# A minibinder against a Danaus protein, round by round

The starting design is a 65-residue minibinder that lays its second helix across loops and strands of the target, with its first helix alongside. The target is C3 and PZP alpha-2-macroglobulin domain-containing protein 8 from Danaus, possibly just one domain of it.

Target: MTSGDQLPFDALIAGFQEEPIYIARAKHRGSLCPGKYVPSKQLAFLPWGHQEHRKSEFEVLCGYNAMWIKCRSPYLPSNVYVAGKSEVGRESLYIGRAMINNELVVGKVHMLYQTCYLPNQGKEVERTVFEVLAVGNNDTSEYNWKKQCFMVDCKPLCP

Starting design: QSPLAYVRKLIRSNNPHRYPRLRQLRQHLVDRARYYDEGSPIYKDIQRGIAAADRELREYERRNQ

Predicted starting complex, target first:
């Protein structure tokens, strides 16, 4: 009932690592942190503090008209989509994606550090050339977050 | 695992949303192809995946005129 068939039909595909991967966010250590959702694992993976962090409760970004804009730090487009907040509470976090070993991976952009952080194989991978999710002209890009929870009886699943 | 293999898996699934998901996957593959050289194996696999998706979507349209 709570397996991979709970993926919203309009979840945005943001990358591909053996399967389509999706945009996630969840709370972590005071941040609202963007990352990736991997349906076969029923987990979101958040890049934070040099590591990937597994979350079984998270939100998935949905919509139809995703707009990705190529960026090179320190520049962001004026229409970048604000997806989260860093733990200090005043730094916006954005959704970014970039290539790792021929795979397109999605993660967070933190402009205090002018870097896109991508969760991969237990670690954060850093990129200074990446694409960011943006809001389209005349609001043609429609984004909304849908909650996902794969916890059983409110206990964490054993690893 | 490969884009083509995943497209075929989705086509054969009993997922009630497989056609909207197939359209999204097809568009993602078109966007993703830009990252690879046209002669590379991954580019060719992506193009075969796009073609497979297009064939299934055209068949679906014909069945649901």
């Amino acid at each position: 009932m709570t397996s991979g068939d709970q993926l919203p039909f309009d979840a945005l595909i943001a990358g591909f690592q053996e399967e389509p991967i999706y945009i996630a966010r969840a709370k972590h250590r005071g941040s609202l942190c963007p990352g990736k959702y991997v349906p076969s694992k029923q987990l979101a993976f958040l890049p934070w503090g040099h590591q990937e962090h597994r979350k079984s409760e998270f939100e998935v970004l949905c919509g139809y008209n995703a707009m990705w804009i190529k960026c090179r730090s320190p520049y962001l487009p004026s229409n970048v989509y604000v997806a989260g907040k860093s733990e200090v509470g005043r730094e916006s976090l954005y959704i970014g994606r970039a290539m790792i070993n021929n795979e397109l991976v999605v993660g967070k952009v933190h402009m205090l550090y002018q870097t896109c952080y991508l969760p991969n194989q237990g670690k954060e991978v850093e990129r200074t050339v990446f694409e960011v999710l943006a809001v389209g002209n005349n609001d043609t890009s429609e984004y909304n977050w849908k909650k996902q929870c794969f916890m059983v009886d409110c206990k964490p699943l054993c690893p | 695992q490969s884009p083509l293999a995943y497209v075929r898996k989705l086509i054969r699934s009993n997922n009630p949303h497989r056609y909207p998901r197939l359209r999204q996957l097809r568009q993602h593959l078109v966007d993703r192809a830009r990252y690879y050289d046209e002669g590379s194996p991954i580019y060719k696999d992506i193009q075969r995946g796009i073609a497979a998706a297009d064939r299934e979507l055209r068949e679906y349209e014909r069945r649901n005129q």

All structures and binding effects here are computed, not measured.

In helix 1, binder Y6 rests on target F16, E19 and P20. Helix 2 runs from target L7, met by binder R21, past target I13 to target M99 and L104, met by binder Y35. Each round mutates the parent, the best design so far.

## The N-terminus and the start of helix 2

Round 1. With S to M at position 2 and R to W at position 21, is predicted binding better or worse?

Prediction: Far worse. Binder R21 lies against target L7 and hydrogen-bonds to its backbone, while binder S2 only grazes target F16. The variant has no reliable pose. Bulky tryptophan may fit poorly here, but neither mutation is tested alone.

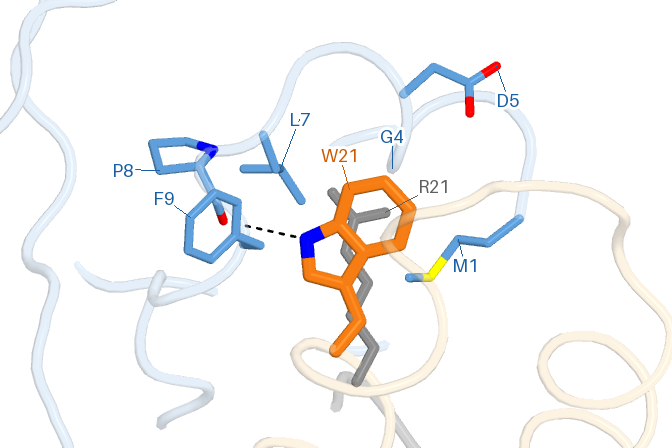
R to W at position 21 near target D5, L7 and F9, with the old side chain gray, the new orange and target residues blue. In every panel, a dashed line is a polar contact in that particular model; some don't hold up in repeat predictions, and the text doesn't count them.

Round 2. True or false: Q to N at position 1 with R to L at position 21 weakens predicted binding.

Prediction: True, by a wide margin. Again the model cannot place the binder with confidence. Binder Q1 only brushes target F16 and E18, so suspicion falls on the hydrophobic leucine beside the target's exposed loop backbone.

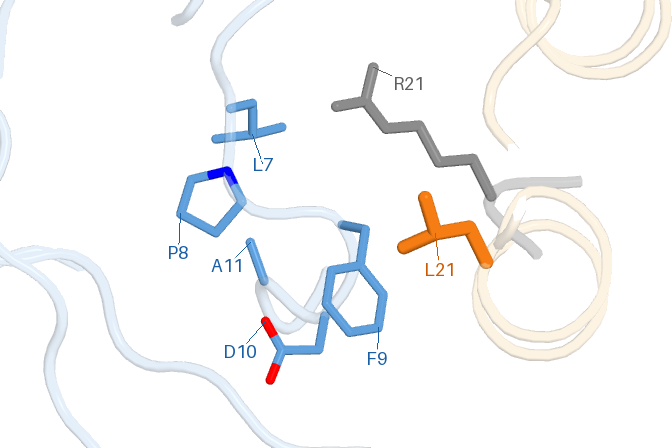
R to L at position 21 near target L7, P8 and F9.

Round 3. What do Q to A at position 1 and Y to M at position 6 do to predicted binding?

Prediction: It decreases. No dependable pose emerges. Flexible methionine may be a poor substitute for the flat tyrosine ring against target F16, E19 and P20, though the other mutation could contribute.

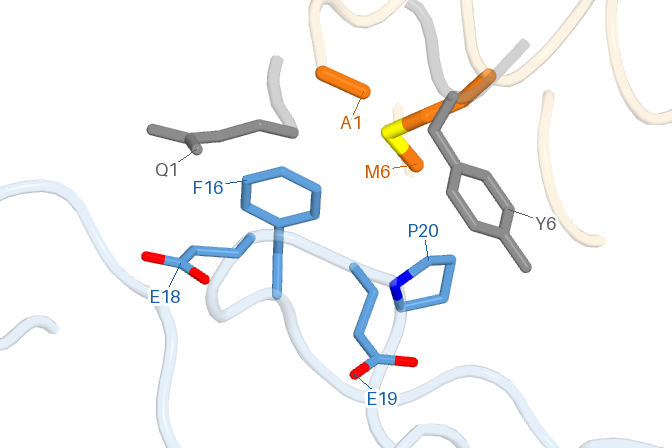
Y to M at position 6 and Q to A at position 1 near target F16, E18, E19 and P20.

## The far end of helix 2

Round 4. Does Y to I at position 35 affect predicted binding?

Prediction: It seems to: binding weakens. Tyrosine touches target M99 and L104 and hydrogen-bonds to target E131, whereas isoleucine keeps only M99. A short side chain that branches near the backbone probably cannot span this patch.

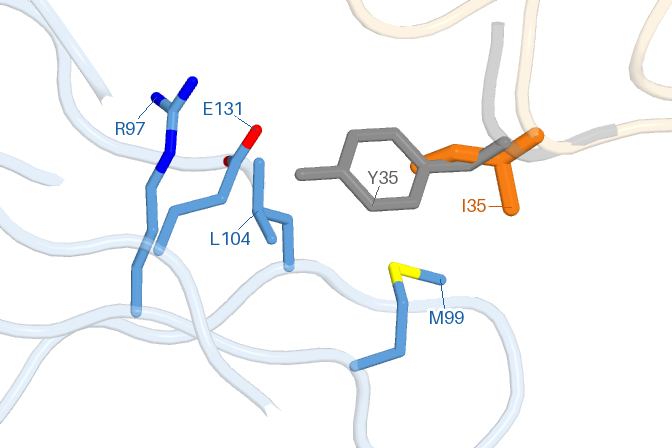
Y to I at position 35 near target M99, L104 and E131.

Round 5. Is S to G at position 2 with Y to F at position 36 an upgrade?

Prediction: No, more of a sidegrade. Glycine skims target F16 as serine does. Phenylalanine, in the loop after helix 2, still covers target M99 and N102 but loses the hydrogen bond to the N102 backbone, which appears dispensable.

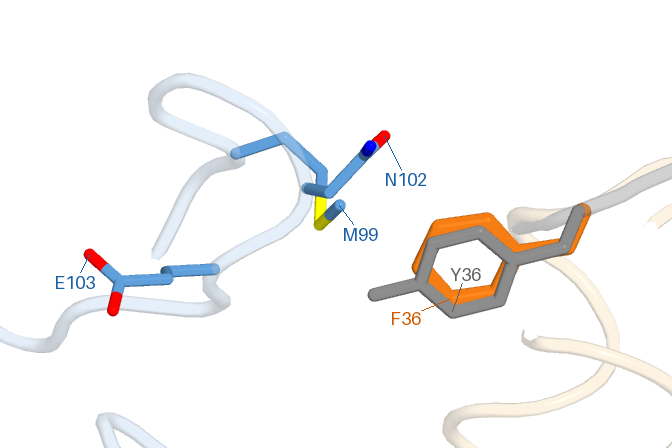
Y to F at position 36 near target M99 and N102.

Round 6. Is R to V at position 32 an upgrade over the parent?

Prediction: Yes, a large one. Arginine touches target F16 and hydrogen-bonds to the target's N102 backbone. Valine gives up both and settles on target L104, while binder H28 gains target A14. A compact hydrophobic group probably suits this nonpolar spot better than a long charged one. This variant becomes the parent.

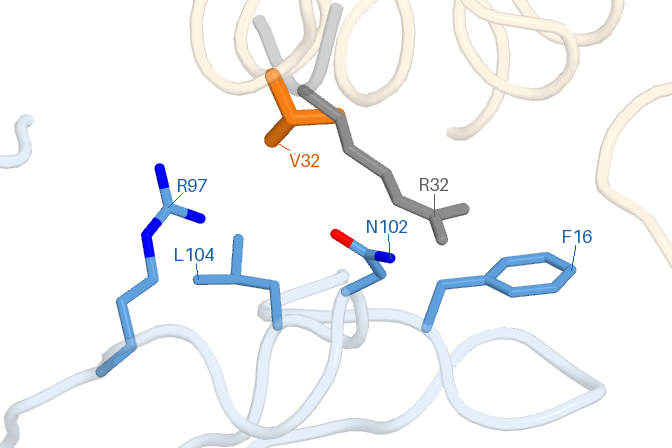
R to V at position 32 near target F16, N102 and L104.

## Along both helices

Round 7. With Y to T at position 6 and R to M at position 21, is predicted binding better or worse?

Prediction: Much worse. The binder shifts on the target. Threonine retains only target P20 of the tyrosine's three partners, and methionine trades target L7 and its backbone hydrogen bond for target F9. Either change could be responsible.

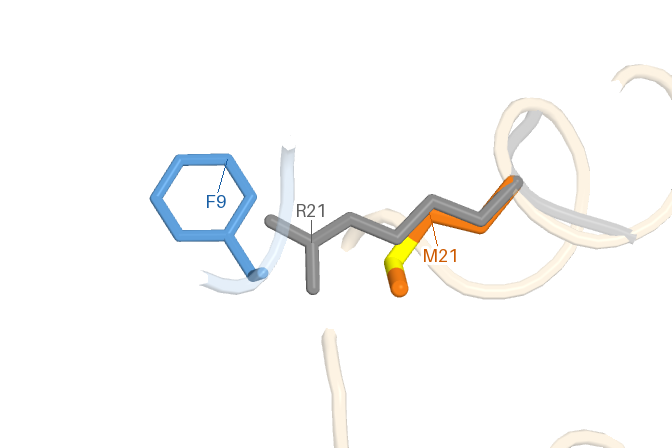
R to M at position 21 near target F9, with the old binder laid onto the new pose.

Round 8. True or false: K to R at position 9 with Q to M at position 24 weakens predicted binding.

Prediction: False; it binds about as well. Neither residue at position 9 steadily touches the target. Methionine turns glutamine's glancing contacts into packing along target D10 to I13, while binder L25 loses target F16. Extra contact need not bring a gain.

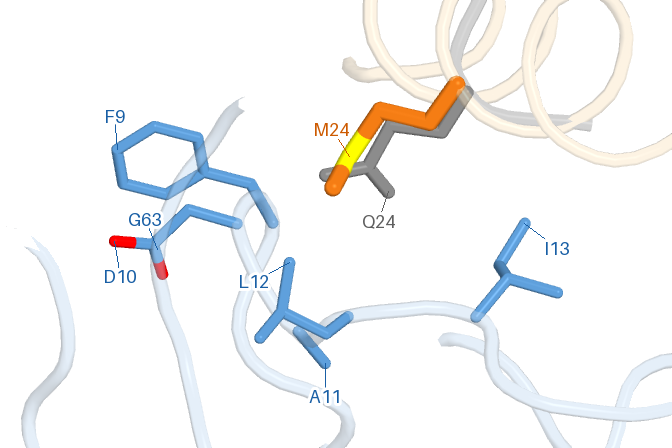
Q to M at position 24 near target D10, A11, L12 and I13.

Round 9. What do H to M at position 28 and Y to W at position 35 do to predicted binding?

Prediction: It falls sharply. Methionine exchanges target A14 for F16. Tryptophan keeps the hydrogen bond to target E131 but leaves L104 for A98. Binder L25 loses target I13 and F16, and a new salt bridge from binder D31 to target R97 does not compensate. The larger ring may unseat the helix, though the two mutations cannot be separated.

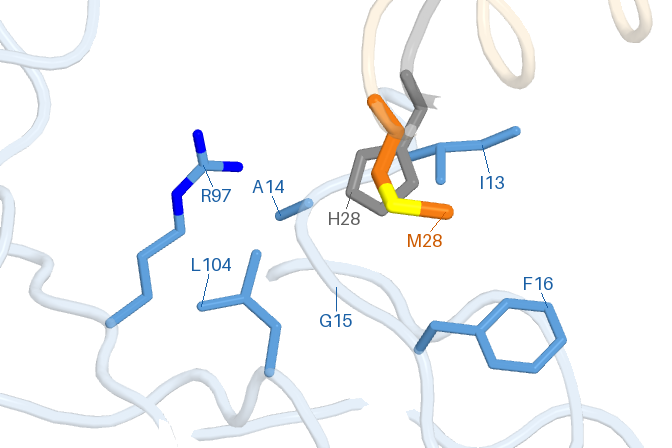
H to M at position 28 near target I13, A14, G15 and F16.

Round 10. Does Y to F at position 6 affect predicted binding?

Prediction: It seems to: binding weakens greatly. Phenylalanine keeps target F16, E19 and P20, and binder L25 loses target F16, as it does harmlessly in round 8. The hydroxyl appears to matter, but the contacts do not show why.

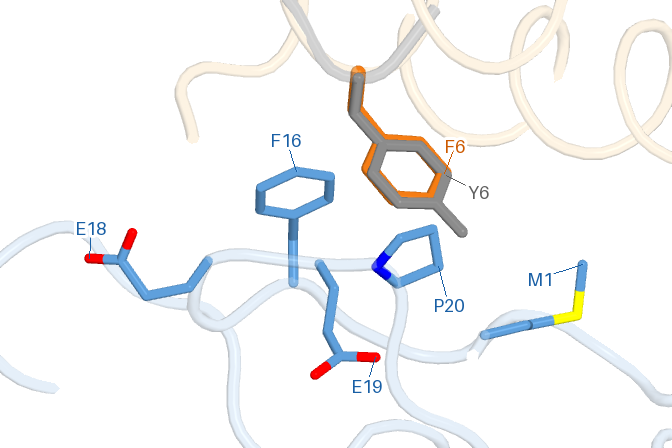
Y to F at position 6 near target F16, E19 and P20.

Round 11. Is H to F at position 28 with Y to F at position 35 an upgrade?

Prediction: Yes, an upgrade. Binder F28 keeps histidine's contacts with target I13, A14 and G15 and adds F16 and L104. Binder F35 still spans target M99, L104 and E131, without the hydrogen bond. Broader hydrophobic coverage plausibly explains the gain, though neither mutation is isolated. Both pass into the new parent.

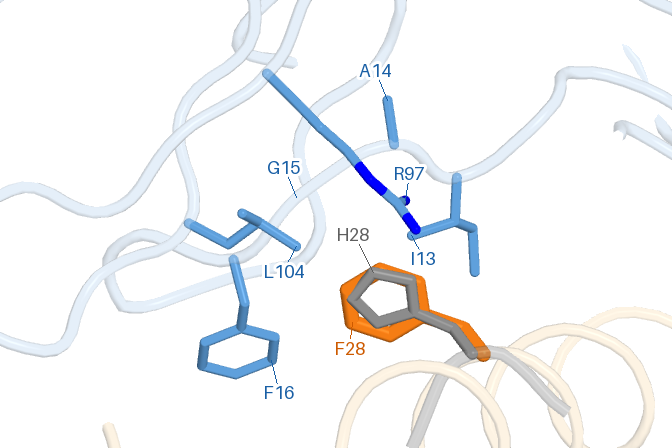
H to F at position 28 near target I13, A14, G15, F16 and L104.

Round 12. Is R to A at position 21 with F to L at position 35 an upgrade over the parent?

Prediction: No, a sideways move. Alanine drops the arginine's hold on target L7 and its salt bridge, in this parent, to target D5. Leucine keeps target L104 and E131 but loses M99, while binder Q24 gains target I13. Arginine thus looks dispensable here, so the earlier losses may reflect large hydrophobic replacements or their partner mutations.

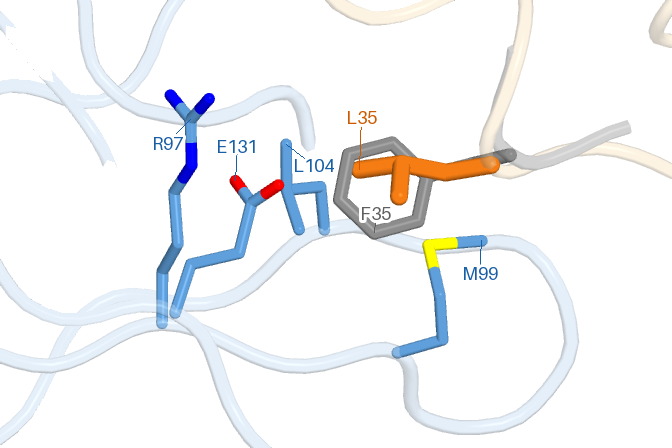
F to L at position 35 near target M99, L104 and E131.

## The loops and the faces of the helices

Round 13. With H to Q at position 17 and P to L at position 20, is predicted binding better or worse?

Prediction: Better. Binder H17, in the loop before helix 2, leans on target F9, which glutamine only grazes. Leucine takes over that contact from a position where proline has no steady partner, and binder L25 regains target F16. Leucine suits both a helix and an aromatic neighbour, which may explain the pair's gain. Both mutations are carried forward.

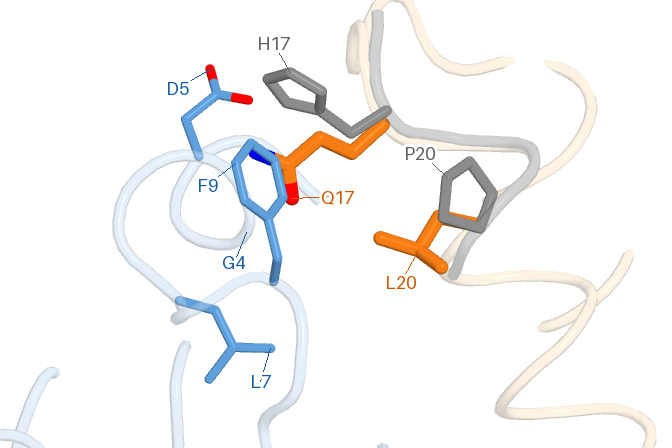
H to Q at position 17 and P to L at position 20 near target G4, L7 and F9.

Round 14. True or false: F to M at position 35 with Y to F at position 36 weakens predicted binding.

Prediction: False; it holds about level. Methionine reaches target M99, L104 and E131 just as phenylalanine does, suggesting that reach matters more than a ring. Position 36 again gives up its hydrogen bond to target N102 without evident cost.

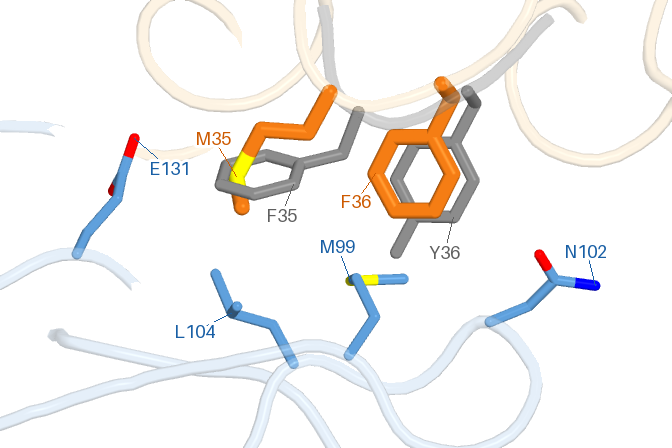
F to M at position 35 and Y to F at position 36 near target M99, N102, L104 and E131.

Round 15. What do P to A at position 3 and L to H at position 10 do to predicted binding?

Prediction: It drops steeply. Alanine loses proline's contact with target F16, the binder shifts, and binder Y6 leaves target F16 and E19. Binder L10 has no steady target contact and histidine only brushes target F9, so that mutation may act by disturbing the binder's own packing.

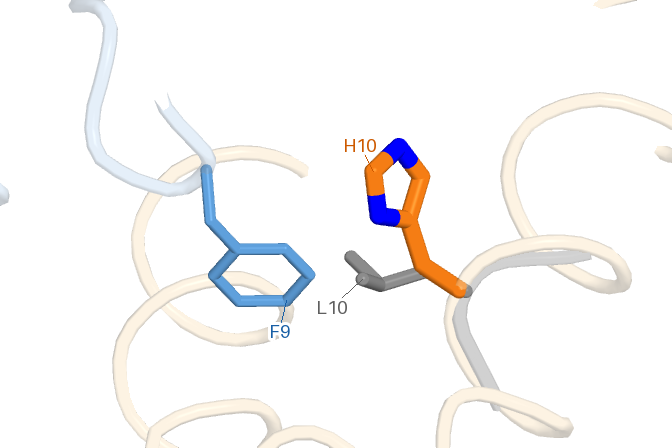
L to H at position 10 near target F9, with the old binder laid onto the new pose.

Round 16. Does R to I at position 34 affect predicted binding?

Prediction: It doesn't appear to. Arginine forms a salt bridge with target E131 but sits near the like charge of target R97. Isoleucine steadily touches neither, so the lost attraction and repulsion may cancel.

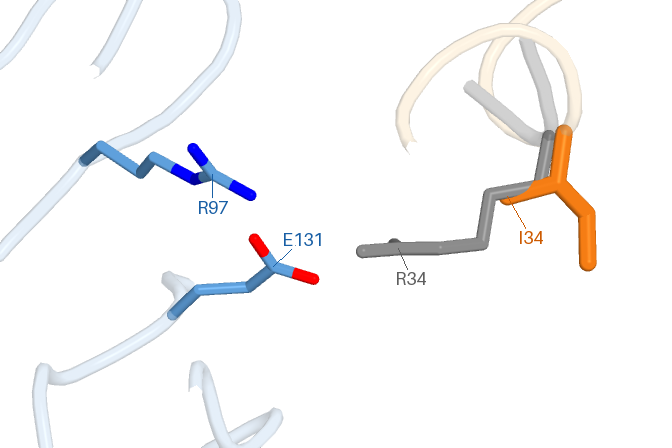
R to I at position 34 near target R97 and E131.

Round 17. Is F to Y at position 28 an upgrade?

Prediction: No, about even. Tyrosine keeps most of the ring's contacts, adds a hydrogen bond to the target's F16 backbone and loses target A14. The trade seems to balance.

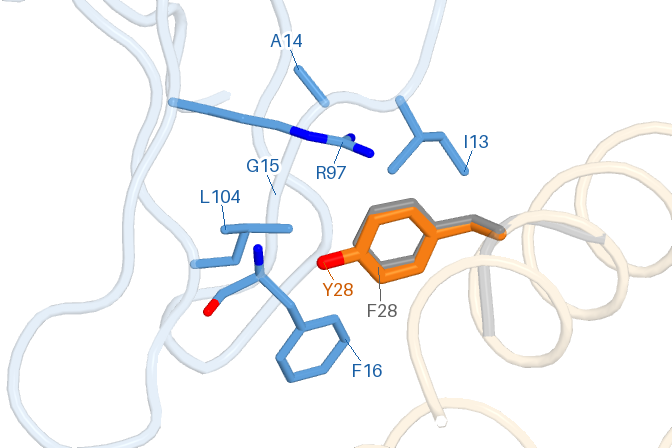
F to Y at position 28 near target I13, A14, F16 and L104.

## What this target wants

The best design comes from round 13 and carries Q17, L20, F28, V32 and F35. It has a confidently modelled interface and is predicted to bind far better than the start.

Final design: QSPLAYVRKLIRSNNPQRYLRLRQLRQFLVDVARFYDEGSPIYKDIQRGIAAADRELREYERRNQ

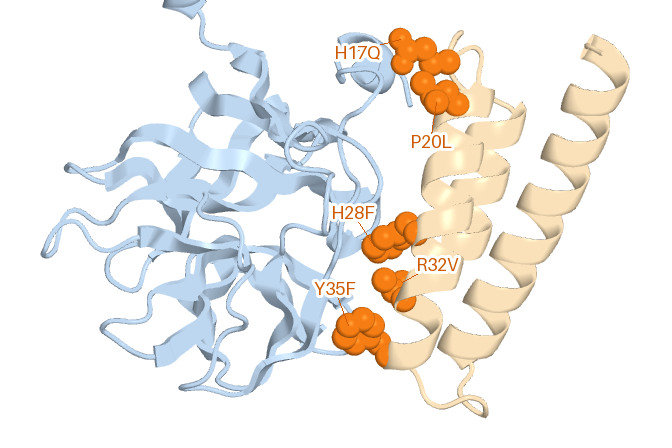
The final complex, with the target pale blue, the binder pale orange and side chains that differ from the start as orange spheres.

The predictions favor a hydrophobic face on helix 2: leucine at binder position 20, alongside Q17, against target F9; phenylalanine or tyrosine at 28 over target I13 to F16; and compact valine at 32 on target L104. At 35, the tolerated residues (tyrosine, phenylalanine, leucine and methionine) all reach target L104, while isoleucine and tryptophan miss it. Position 36 takes either tyrosine or phenylalanine, and the polar contacts at 34 to 36 look optional.

In helix 1, the predictions favor keeping Y6, hydroxyl included, with P3 beside it on target F16 and L10 intact. They also disfavor large hydrophobic residues at 21, although the evidence for positions 3, 10 and 21 comes only from paired mutations.